# Minibinder against prophage PssSM-02 (Pseudomonas): variant notes

Target, prophage PssSM-02 (possibly one domain of it): MKATDASDFIQSLNAGVFAQQLGKALSDVAAGCVEFGKQGQVTVTFKLKQIAQSHQVNVTHTLDYVEPTKRGKRREDTTLDTPLYVTQDGLKLFLDNPTGQLFRKDETPVHART
Starting design, a 71-residue minibinder: SEEERREFLAAVARQLAEGLARRRFTDVIREVVRFLDDPERFPFNRDVEVDGDGATVKLTITIRPKKRRDS

Computed backbone of the complex, before any changes:
Amino acid sequence: MKATDASDFIQSLNAGVFAQQLGKALSDVAAGCVEFGKQGQVTVTFKLKQIAQSHQVNVTHTLDYVEPTKRGKRREDTTLDTPLYVTQDGLKLFLDNPTGQLFRKDETPVHART
Amino acid sequence: SEEERREFLAAVARQLAEGLARRRFTDVIREVVRFLDDPERFPFNRDVEVDGDGATVKLTITIRPKKRRDS
């Protein structure tokens, strides 16, 4: 099995909303770091849970960040869920090949779209 | 069984962690944040860490002040 493509994975989460939130968090933290000379941090946690004994997993993704501000720092967090398929090419939002290979051959078949 | 399920999820998490660790930080979010492409262009340092534990993968990005004006 191949490692998951990081760019595709991040952009697949919550229909791209997560990627936008991550980008904003990084921008805000970096801007605060530059303006106030203080360290900031962005943390993303991905928790995997199998969906009903299928080849799908639910990815719970938590975005936490600590943004430097004039008065000190600001902390924010959000948590969202995104179901993905487990494939030989890693975690995918859709199956690229309807007859493509699955992570486990003896699991419930995936509905193919073509 | 529950042990088989835990091993399955841990394997998936390891593949995700490997994918995140292999990509440069800017490749992950290049469409939304360009100022991280070249650390020499920006007046801050960044460190990226990827940590996996069972079915959990944690990505930590630390942005620290640069001491360029102190050189």
């Amino acid at each position: 099995m191949k490692a998951t493509d990081a760019s595709d994975f991040i952009q697949s989460l919550n229909a791209g909303v997560f990627a936008q939130q991550l980008g904003k968090a990084l921008s805000d933290v970096a801007a605060g770091c530059v303006e106030f000379g203080k360290q900031g941090q962005v943390t993303v946690t991905f928790k995997l849970k199998q969906i009903a004994q299928s080849h799908q997993v639910n990815v719970t993704h938590t975005l936490d960040y600590v943004e430097p501000t004039k008065r000190g720092k600001r902390r924010e967090d959000t948590t969202l869920d995104t179901p993905l398929y487990v494939t030989q090419d890693g975690l995918k939002l859709f199956l690229d090949n309807p007859t493509g290979q699955l992570f486990r051959k003896d699991e419930t078949p995936v509905h193919a779209r073509t | 069984s529950e042990e088989e399920r835990r091993e399955f999820l841990a394997a998936v998490a390891r593949q995700l962690a490997e994918g995140l660790a292999r990509r440069r930080f800017t490749d992950v979010i290049r469409e939304v944040v360009r100022f991280l492409d070249d650390p020499e262009r920006f007046p801050f340092n960044r460190d990226v860490e990827v940590d996996g534990d069972g079915a959990t993968v944690k990505l930590t990005i630390t942005i620290r002040p640069k001491k360029r004006r102190d050189s």

## The site

The target offers an exposed strand edge (Gly40 to Gln50) beside a helix lined with small and greasy residues (Ala19 to Val34). Its N-terminal loop (Met1 to Asp5) and the short helix after it close off one end.

The binder answers with two helices and a strand. Binder strand residues Ala55, Val57, Leu59, Ile61 and Ile63 pair backbone to backbone with target Leu48, Phe46, Val44, Val42 and Gly40, extending the target's sheet. Helix 1 of the binder (Phe8, Leu9, Val12, Leu16) covers the greasy face around target Phe46, Leu48, Val86 and Leu91, with Gln15 at the N-terminal loop. Helix 2 (Ile29, Val32) lies against target Gly23 and Leu26.

Structures and outcomes here are all computed, not measured: each effect comes from comparing a structure prediction model's view of the interface before and after a change. Each variant is built on the working design, which changes only when a variant improves on it.

## I29L

From what the model says, I29L likely has no effect on binding, and the working design stays as it is. Binder residue 29 sits in helix 2 against target Leu26, and leucine keeps that contact. The two side chains are equally greasy and equal in size, which probably explains the tie.

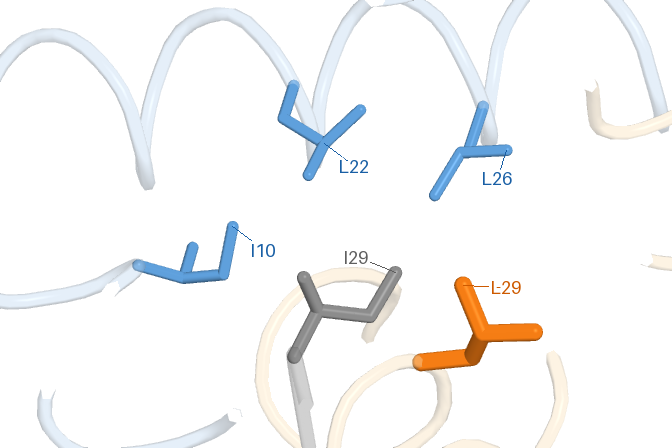
I29L on binder helix 2, with the old side chain in gray, the new one in orange and target residues Ile10, Leu22 and Leu26 in blue. These views use one predicted model apiece and draw its polar contacts as dashes; the description keeps to bonds found in a majority of the models.

## L36R

Under L36R, predicted affinity for the target goes up, and Arg36 is carried forward. Leu36 lies in the loop after helix 2 and only grazes target Leu26; Arg36 makes no lasting contact at all. The contacts therefore don't account for the gain. One possible reason is that a charged side chain is more at ease in water than a largely uncovered leucine.

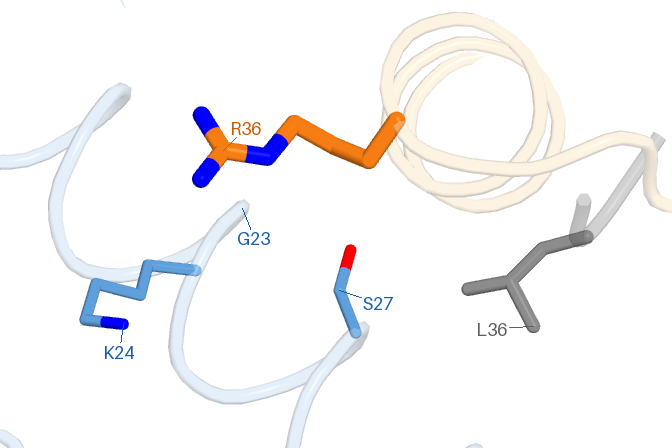
L36R in the binder loop after helix 2, the old binder laid onto the new pose, near target Gly23, Lys24 and Ser27.

## R5H/L16Y

In terms of predicted binding, R5H/L16Y is a large step backward from the working design, so neither substitution is kept. Both are in helix 1. Arg5 hardly meets target Gln50, while Leu16 is buried against target Thr4, Phe9, Phe46 and Leu91. With both changed, the model no longer settles on a placement for the binder, so there are no new contacts to compare. Tyrosine is bulkier and more polar than leucine and may not suit that pocket, but the pair isn't separated.

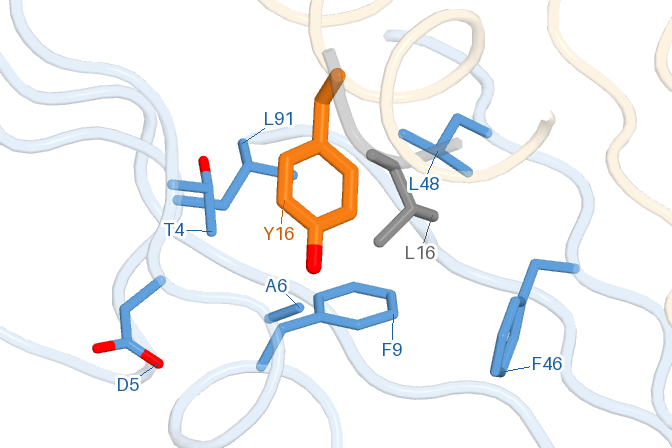
L16Y on binder helix 1, with target Thr4, Asp5, Ala6, Phe9, Phe46, Leu48 and Leu91.

## F25L/F44E

F25L/F44E, when placed in the working design, leaves predicted binding to the target about where it was; the design is unchanged. Phe25, at the start of helix 2, lightly touches target Ala6 and Ile10, whereas Leu25 rests on target Leu22 and Leu26. Phe44, on the binder's first strand, covers target Ala30 and Val34, and Glu44 gives up both. Elsewhere, binder Ile29 gains Leu22 while Leu16 loses Leu91. New greasy contacts in helix 2 may offset those lost at residue 44.

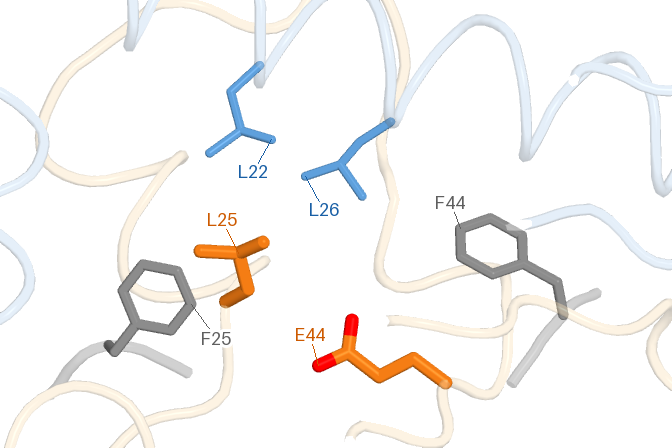
F25L/F44E, the old binder laid onto the new pose, with target Leu22 and Leu26.

## V32M/V33I

From what the model says, V32M/V33I likely enhances binding, and both substitutions join the working design. Val32, in helix 2, touches only target Gly23. Met32 reaches target Ala19, Leu22 and Gly23. Next to it, at the start of the loop, Ile33 keeps Val33's contact with target Leu26. Binder Arg34 also gains a backbone hydrogen bond to target Ser27. Methionine's longer greasy side chain plausibly helps by covering more of the target helix, though the two changes come together.

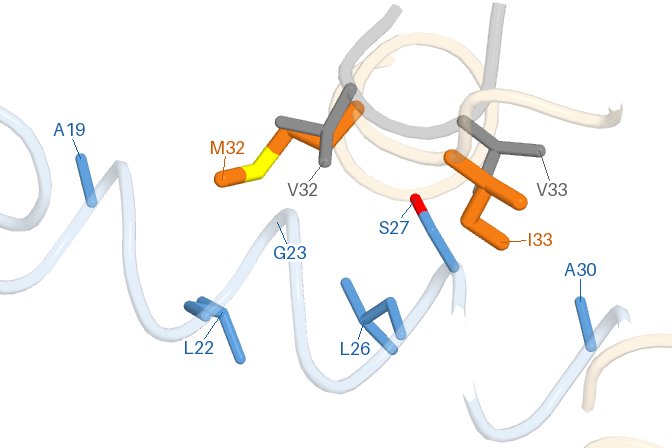
V32M/V33I at the end of binder helix 2, with target Ala19, Leu22, Gly23, Leu26, Ser27 and Ala30.

## E18P

Under E18P, predicted affinity for the target goes down sharply, and Glu18 stays. This residue is in helix 1 and just brushes target Ala3, before and after the change. The damage shows at its neighbor Gln15, which loses its packing on target Lys2 and Ala3 and its side chain's hydrogen bond to the backbone of Ala3. Proline disfavors the middle of a helix, so a disturbed helix 1 is the likely cause.

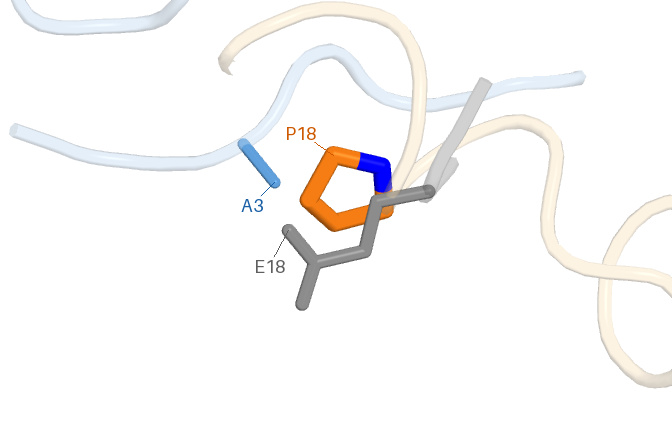
E18P on binder helix 1, with target Ala3.

## L59V

In terms of predicted binding, L59V is neither a gain nor a loss relative to the working design, which keeps its leucine. Residue 59 is in the binder's pairing strand. Val59 holds the backbone hydrogen bonding with target Val44 but loses the side-chain packing on it. The preserved strand pairing may matter more here than the trimmed side chain.

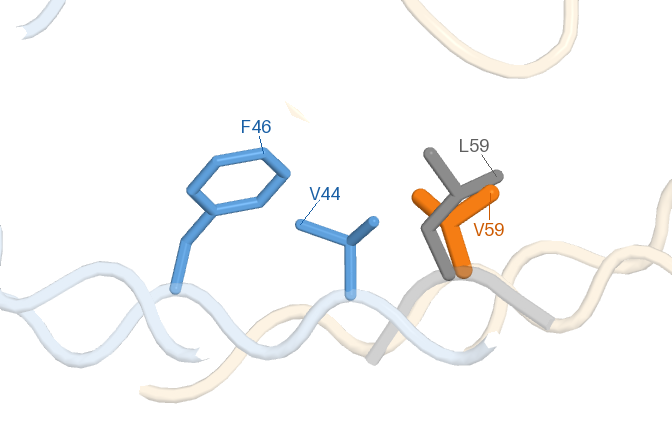
L59V on the binder's pairing strand, with target Val44 and Phe46.

## F35V

F35V, when placed in the working design, leaves predicted binding about where it was, so Phe35 remains. In the loop after helix 2, Phe35 packs on target Val34; the smaller Val35 only skims target Ser27. Binder Leu20 also loses target Ala6. The lost contacts would suggest a decline, and nothing in the model explains its absence.

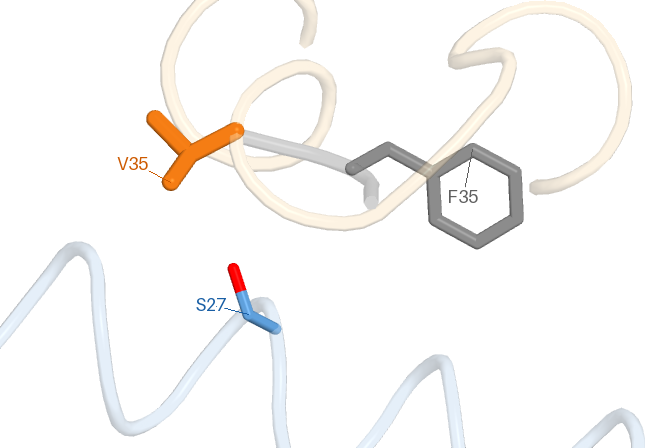
F35V in the binder loop, the old binder laid onto the new pose, with target Ser27.

## Q15N/E18R/R64T

From what the model says, Q15N/E18R/R64T likely enhances binding, and all three substitutions are carried forward. In helix 1, Gln15 packs on target Met1, Lys2 and Ala3, with its side chain hydrogen-bonded to the backbone of Ala3. Asn15 keeps Met1 and Ala3, and its side chain bonds to the backbone of Lys2 and Thr4. Arg18 now packs on target Ala3, which Glu18 only brushes. On the pairing strand, Thr64 stays on target Gln39 as Arg64 does. The richer hydrogen bonding at the N-terminal loop is a plausible source of the gain, but no single change can be credited.

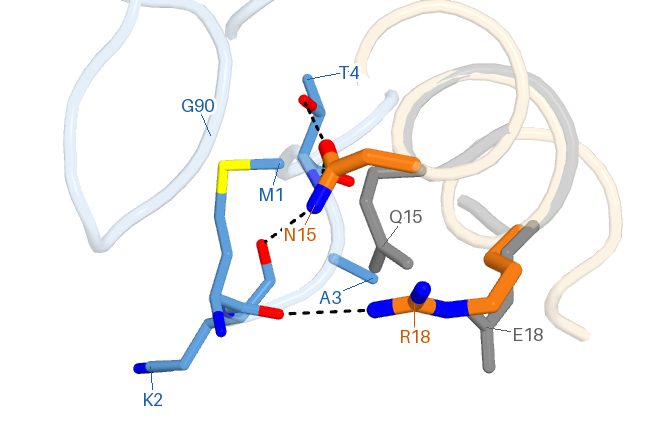
Q15N/E18R on binder helix 1, with target Met1, Lys2, Ala3, Thr4 and Gly90.

## M32L/F44Y/L59I

Under M32L/F44Y/L59I, predicted affinity for the target goes down, and the working design is retained. Leu32 keeps target Ala19 and Leu22 but loses Gly23. Tyr44 holds the same target residues as Phe44, Ala30 and Val34. Ile59 keeps its backbone pairing with target Val44 while losing side-chain packing on Val44 and Phe46. Reduced greasy packing at residues 32 and 59 fits the decline, but the trio can't be untangled.

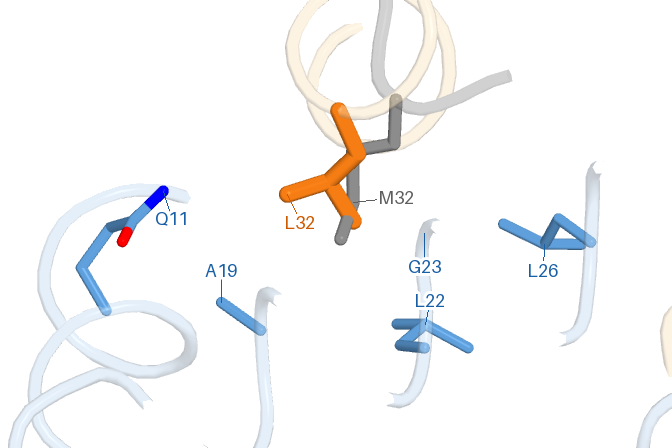
M32L on binder helix 2, with target Gln11, Ala19, Leu22, Gly23 and Leu26.

## R18E/D37S

In terms of predicted binding, R18E/D37S is neither a gain nor a loss relative to the working design, which stands. Arg18 packs on target Ala3, and Glu18 retreats to a light touch. Residue 37, in the loop after helix 2, has no lasting target contact as either aspartate or serine. With so little contact at either position, a small effect is unsurprising.

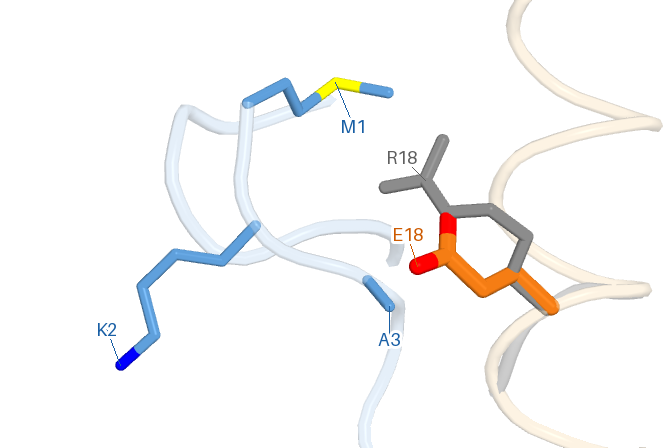
R18E on binder helix 1, with target Met1, Lys2 and Ala3.

## N15W/A55I/K58W

N15W/A55I/K58W, when placed in the working design, unfavorably shifts predicted binding to the target by a large margin, and none of it is kept. On the pairing strand, Ile55 keeps the backbone bonding to target Leu48, and Trp58 still packs on target Thr43. The clear change is in helix 1: Trp15 loses target Met1 and Ala3 and every hydrogen bond Asn15 makes to Lys2 and Thr4, packing on target Gly90 instead. Tryptophan is probably too bulky for that spot, though the other two changes may contribute.

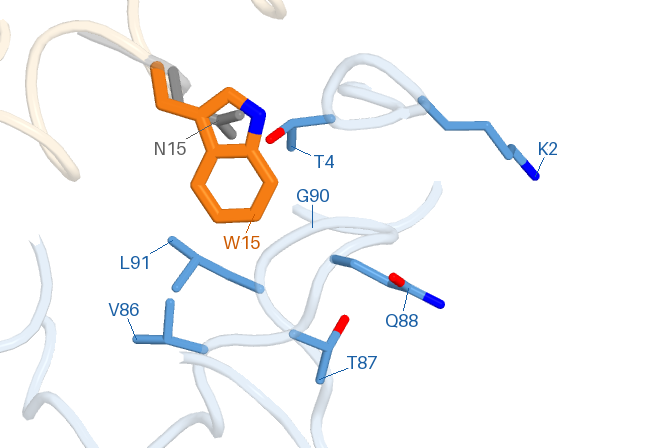
N15W on binder helix 1, with target Lys2, Thr4, Val86, Thr87, Gln88, Gly90 and Leu91.

## F8Y/R24K/V57M

From what the model says, F8Y/R24K/V57M likely has no effect on binding, and the working design is unaltered. In helix 1, Tyr8 stays on target Gln50 and Val86 but loses target Val57. Lys24, in helix 2, is as peripheral as Arg24. Met57, on the pairing strand, keeps its backbone bonding to target Phe46 without the side-chain packing. These are mild exchanges, tyrosine still being aromatic and lysine still positive, which may be why little changes.

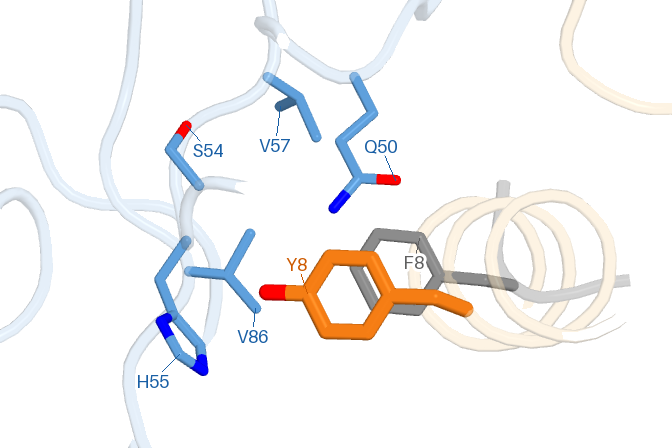
F8Y on binder helix 1, with target Gln50, Ser54, His55, Val57 and Val86.

## F8G/N15M/P43M

Under F8G/N15M/P43M, predicted affinity for the target holds steady, and the working design remains in place. Gly8 abandons target Gln50, Val57 and Val86. Met15 packs on target Met1, Lys2 and Ala3 and bonds to Thr4 through its backbone, without Asn15's side-chain hydrogen bonds. Met43, in the loop before the first strand, loses Pro43's contact with target Val34. Binder Met32 gains target Leu26 and a backbone hydrogen bond to Ser27, perhaps a partial compensation, but the contacts don't fully explain the tie.

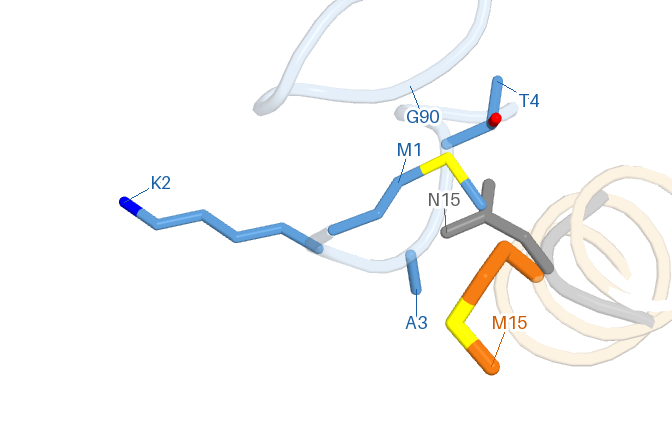
N15M on binder helix 1, with target Met1, Lys2, Ala3, Thr4 and Gly90.

## E31R

In terms of predicted binding, E31R is neither a gain nor a loss relative to the working design, so Glu31 stays. Residue 31 is in helix 2 and has no lasting target contact with either side chain. Even a full reversal of charge probably matters little that far from the target.

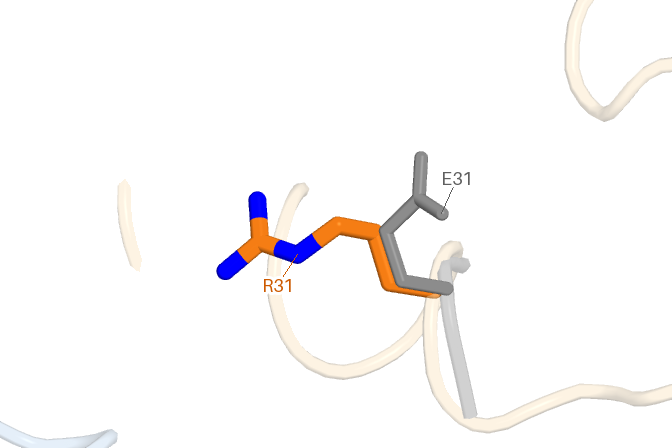
E31R on binder helix 2, with no target residue close enough to be drawn.

## V12T/V28L

V12T/V28L, when placed in the working design, leaves predicted binding about where it was, and neither substitution is adopted. In helix 1, Thr12 keeps target Leu48 and Leu91 but loses Val86. In helix 2, Leu28 packs on target Ser7, which Val28 barely reaches. The larger leucine may make up for the more polar threonine.

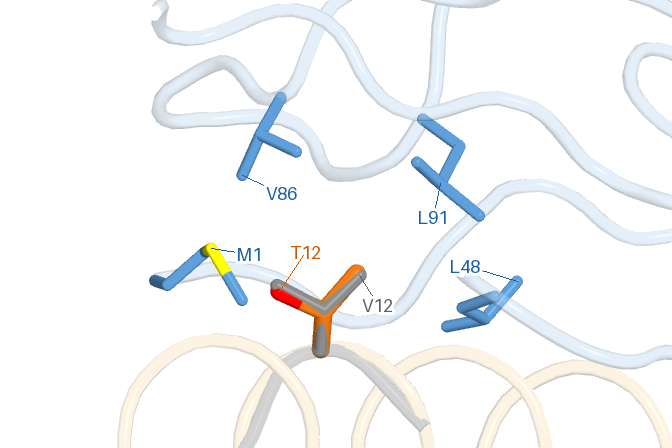
V12T on binder helix 1, with target Met1, Leu48, Val86 and Leu91.

## N15F/F35W/L59M

From what the model says, N15F/F35W/L59M likely diminishes binding, and the working design is kept. Phe15 packs on target Met1, Lys2 and Ala3 and bonds to Thr4 through its backbone, but loses Asn15's side-chain hydrogen bonds. Trp35 adds target Ala31 to Phe35's Ala30 and Val34. Met59 keeps target Val44 and loses Phe46. Phenylalanine can't hydrogen-bond through its side chain, a possible cost at residue 15, but the three changes aren't separated.

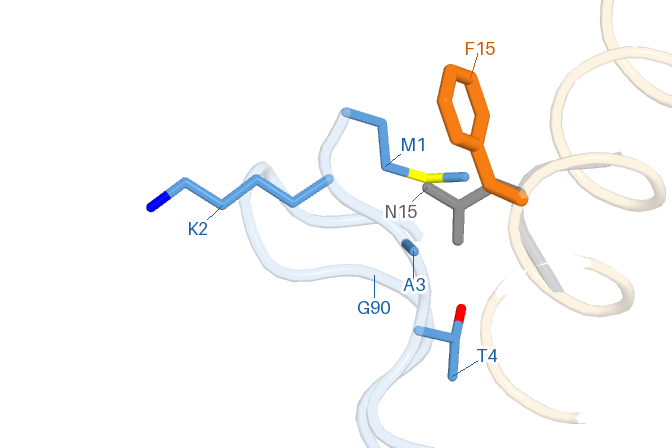
N15F on binder helix 1, with target Met1, Lys2, Ala3, Thr4 and Gly90.

## The final design

The best design is the working design with L36R, V32M/V33I and Q15N/E18R/R64T. It is predicted to bind far better than the starting design.

Final design: SEEERREFLAAVARNLARGLARRRFTDVIREMIRFRDDPERFPFNRDVEVDGDGATVKLTITITPKKRRDS

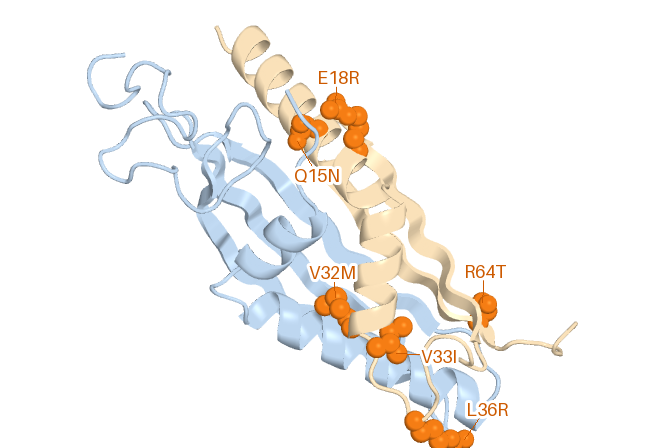
The whole final complex, target in pale blue and binder in pale orange, with the side chains that differ from the start as orange spheres.

## What this target wants from a binder

The predictions favor a strand that pairs with target Gly40 to Leu48, flanked by greasy helices. In that strand, residue 59 tolerates valine on its own; isoleucine and methionine appear only in weaker combinations.

On helix 1, residue 16 is best left as leucine, since the one variant changing it, together with residue 5, collapses. Residue 15 meets the target's N-terminal loop and seems to suit a compact polar side chain such as asparagine. Methionine passes in a mixed variant, while phenylalanine and tryptophan occur only in losing ones. Residue 18 accepts glutamate or arginine, but proline alone is very costly there.

On helix 2, residue 32 appears to favor a long, flexible, greasy side chain such as methionine against target Ala19, Leu22 and Gly23, and residue 29 takes isoleucine or leucine equally well. In the loop that follows, arginine is better than leucine at residue 36, where there is little target to cover.

The things to avoid are helix breakers in helix 1 and, more tentatively, large aromatics at residue 15. A lost contact is also a weak guide by itself: several variants lose packing and are still predicted to hold steady.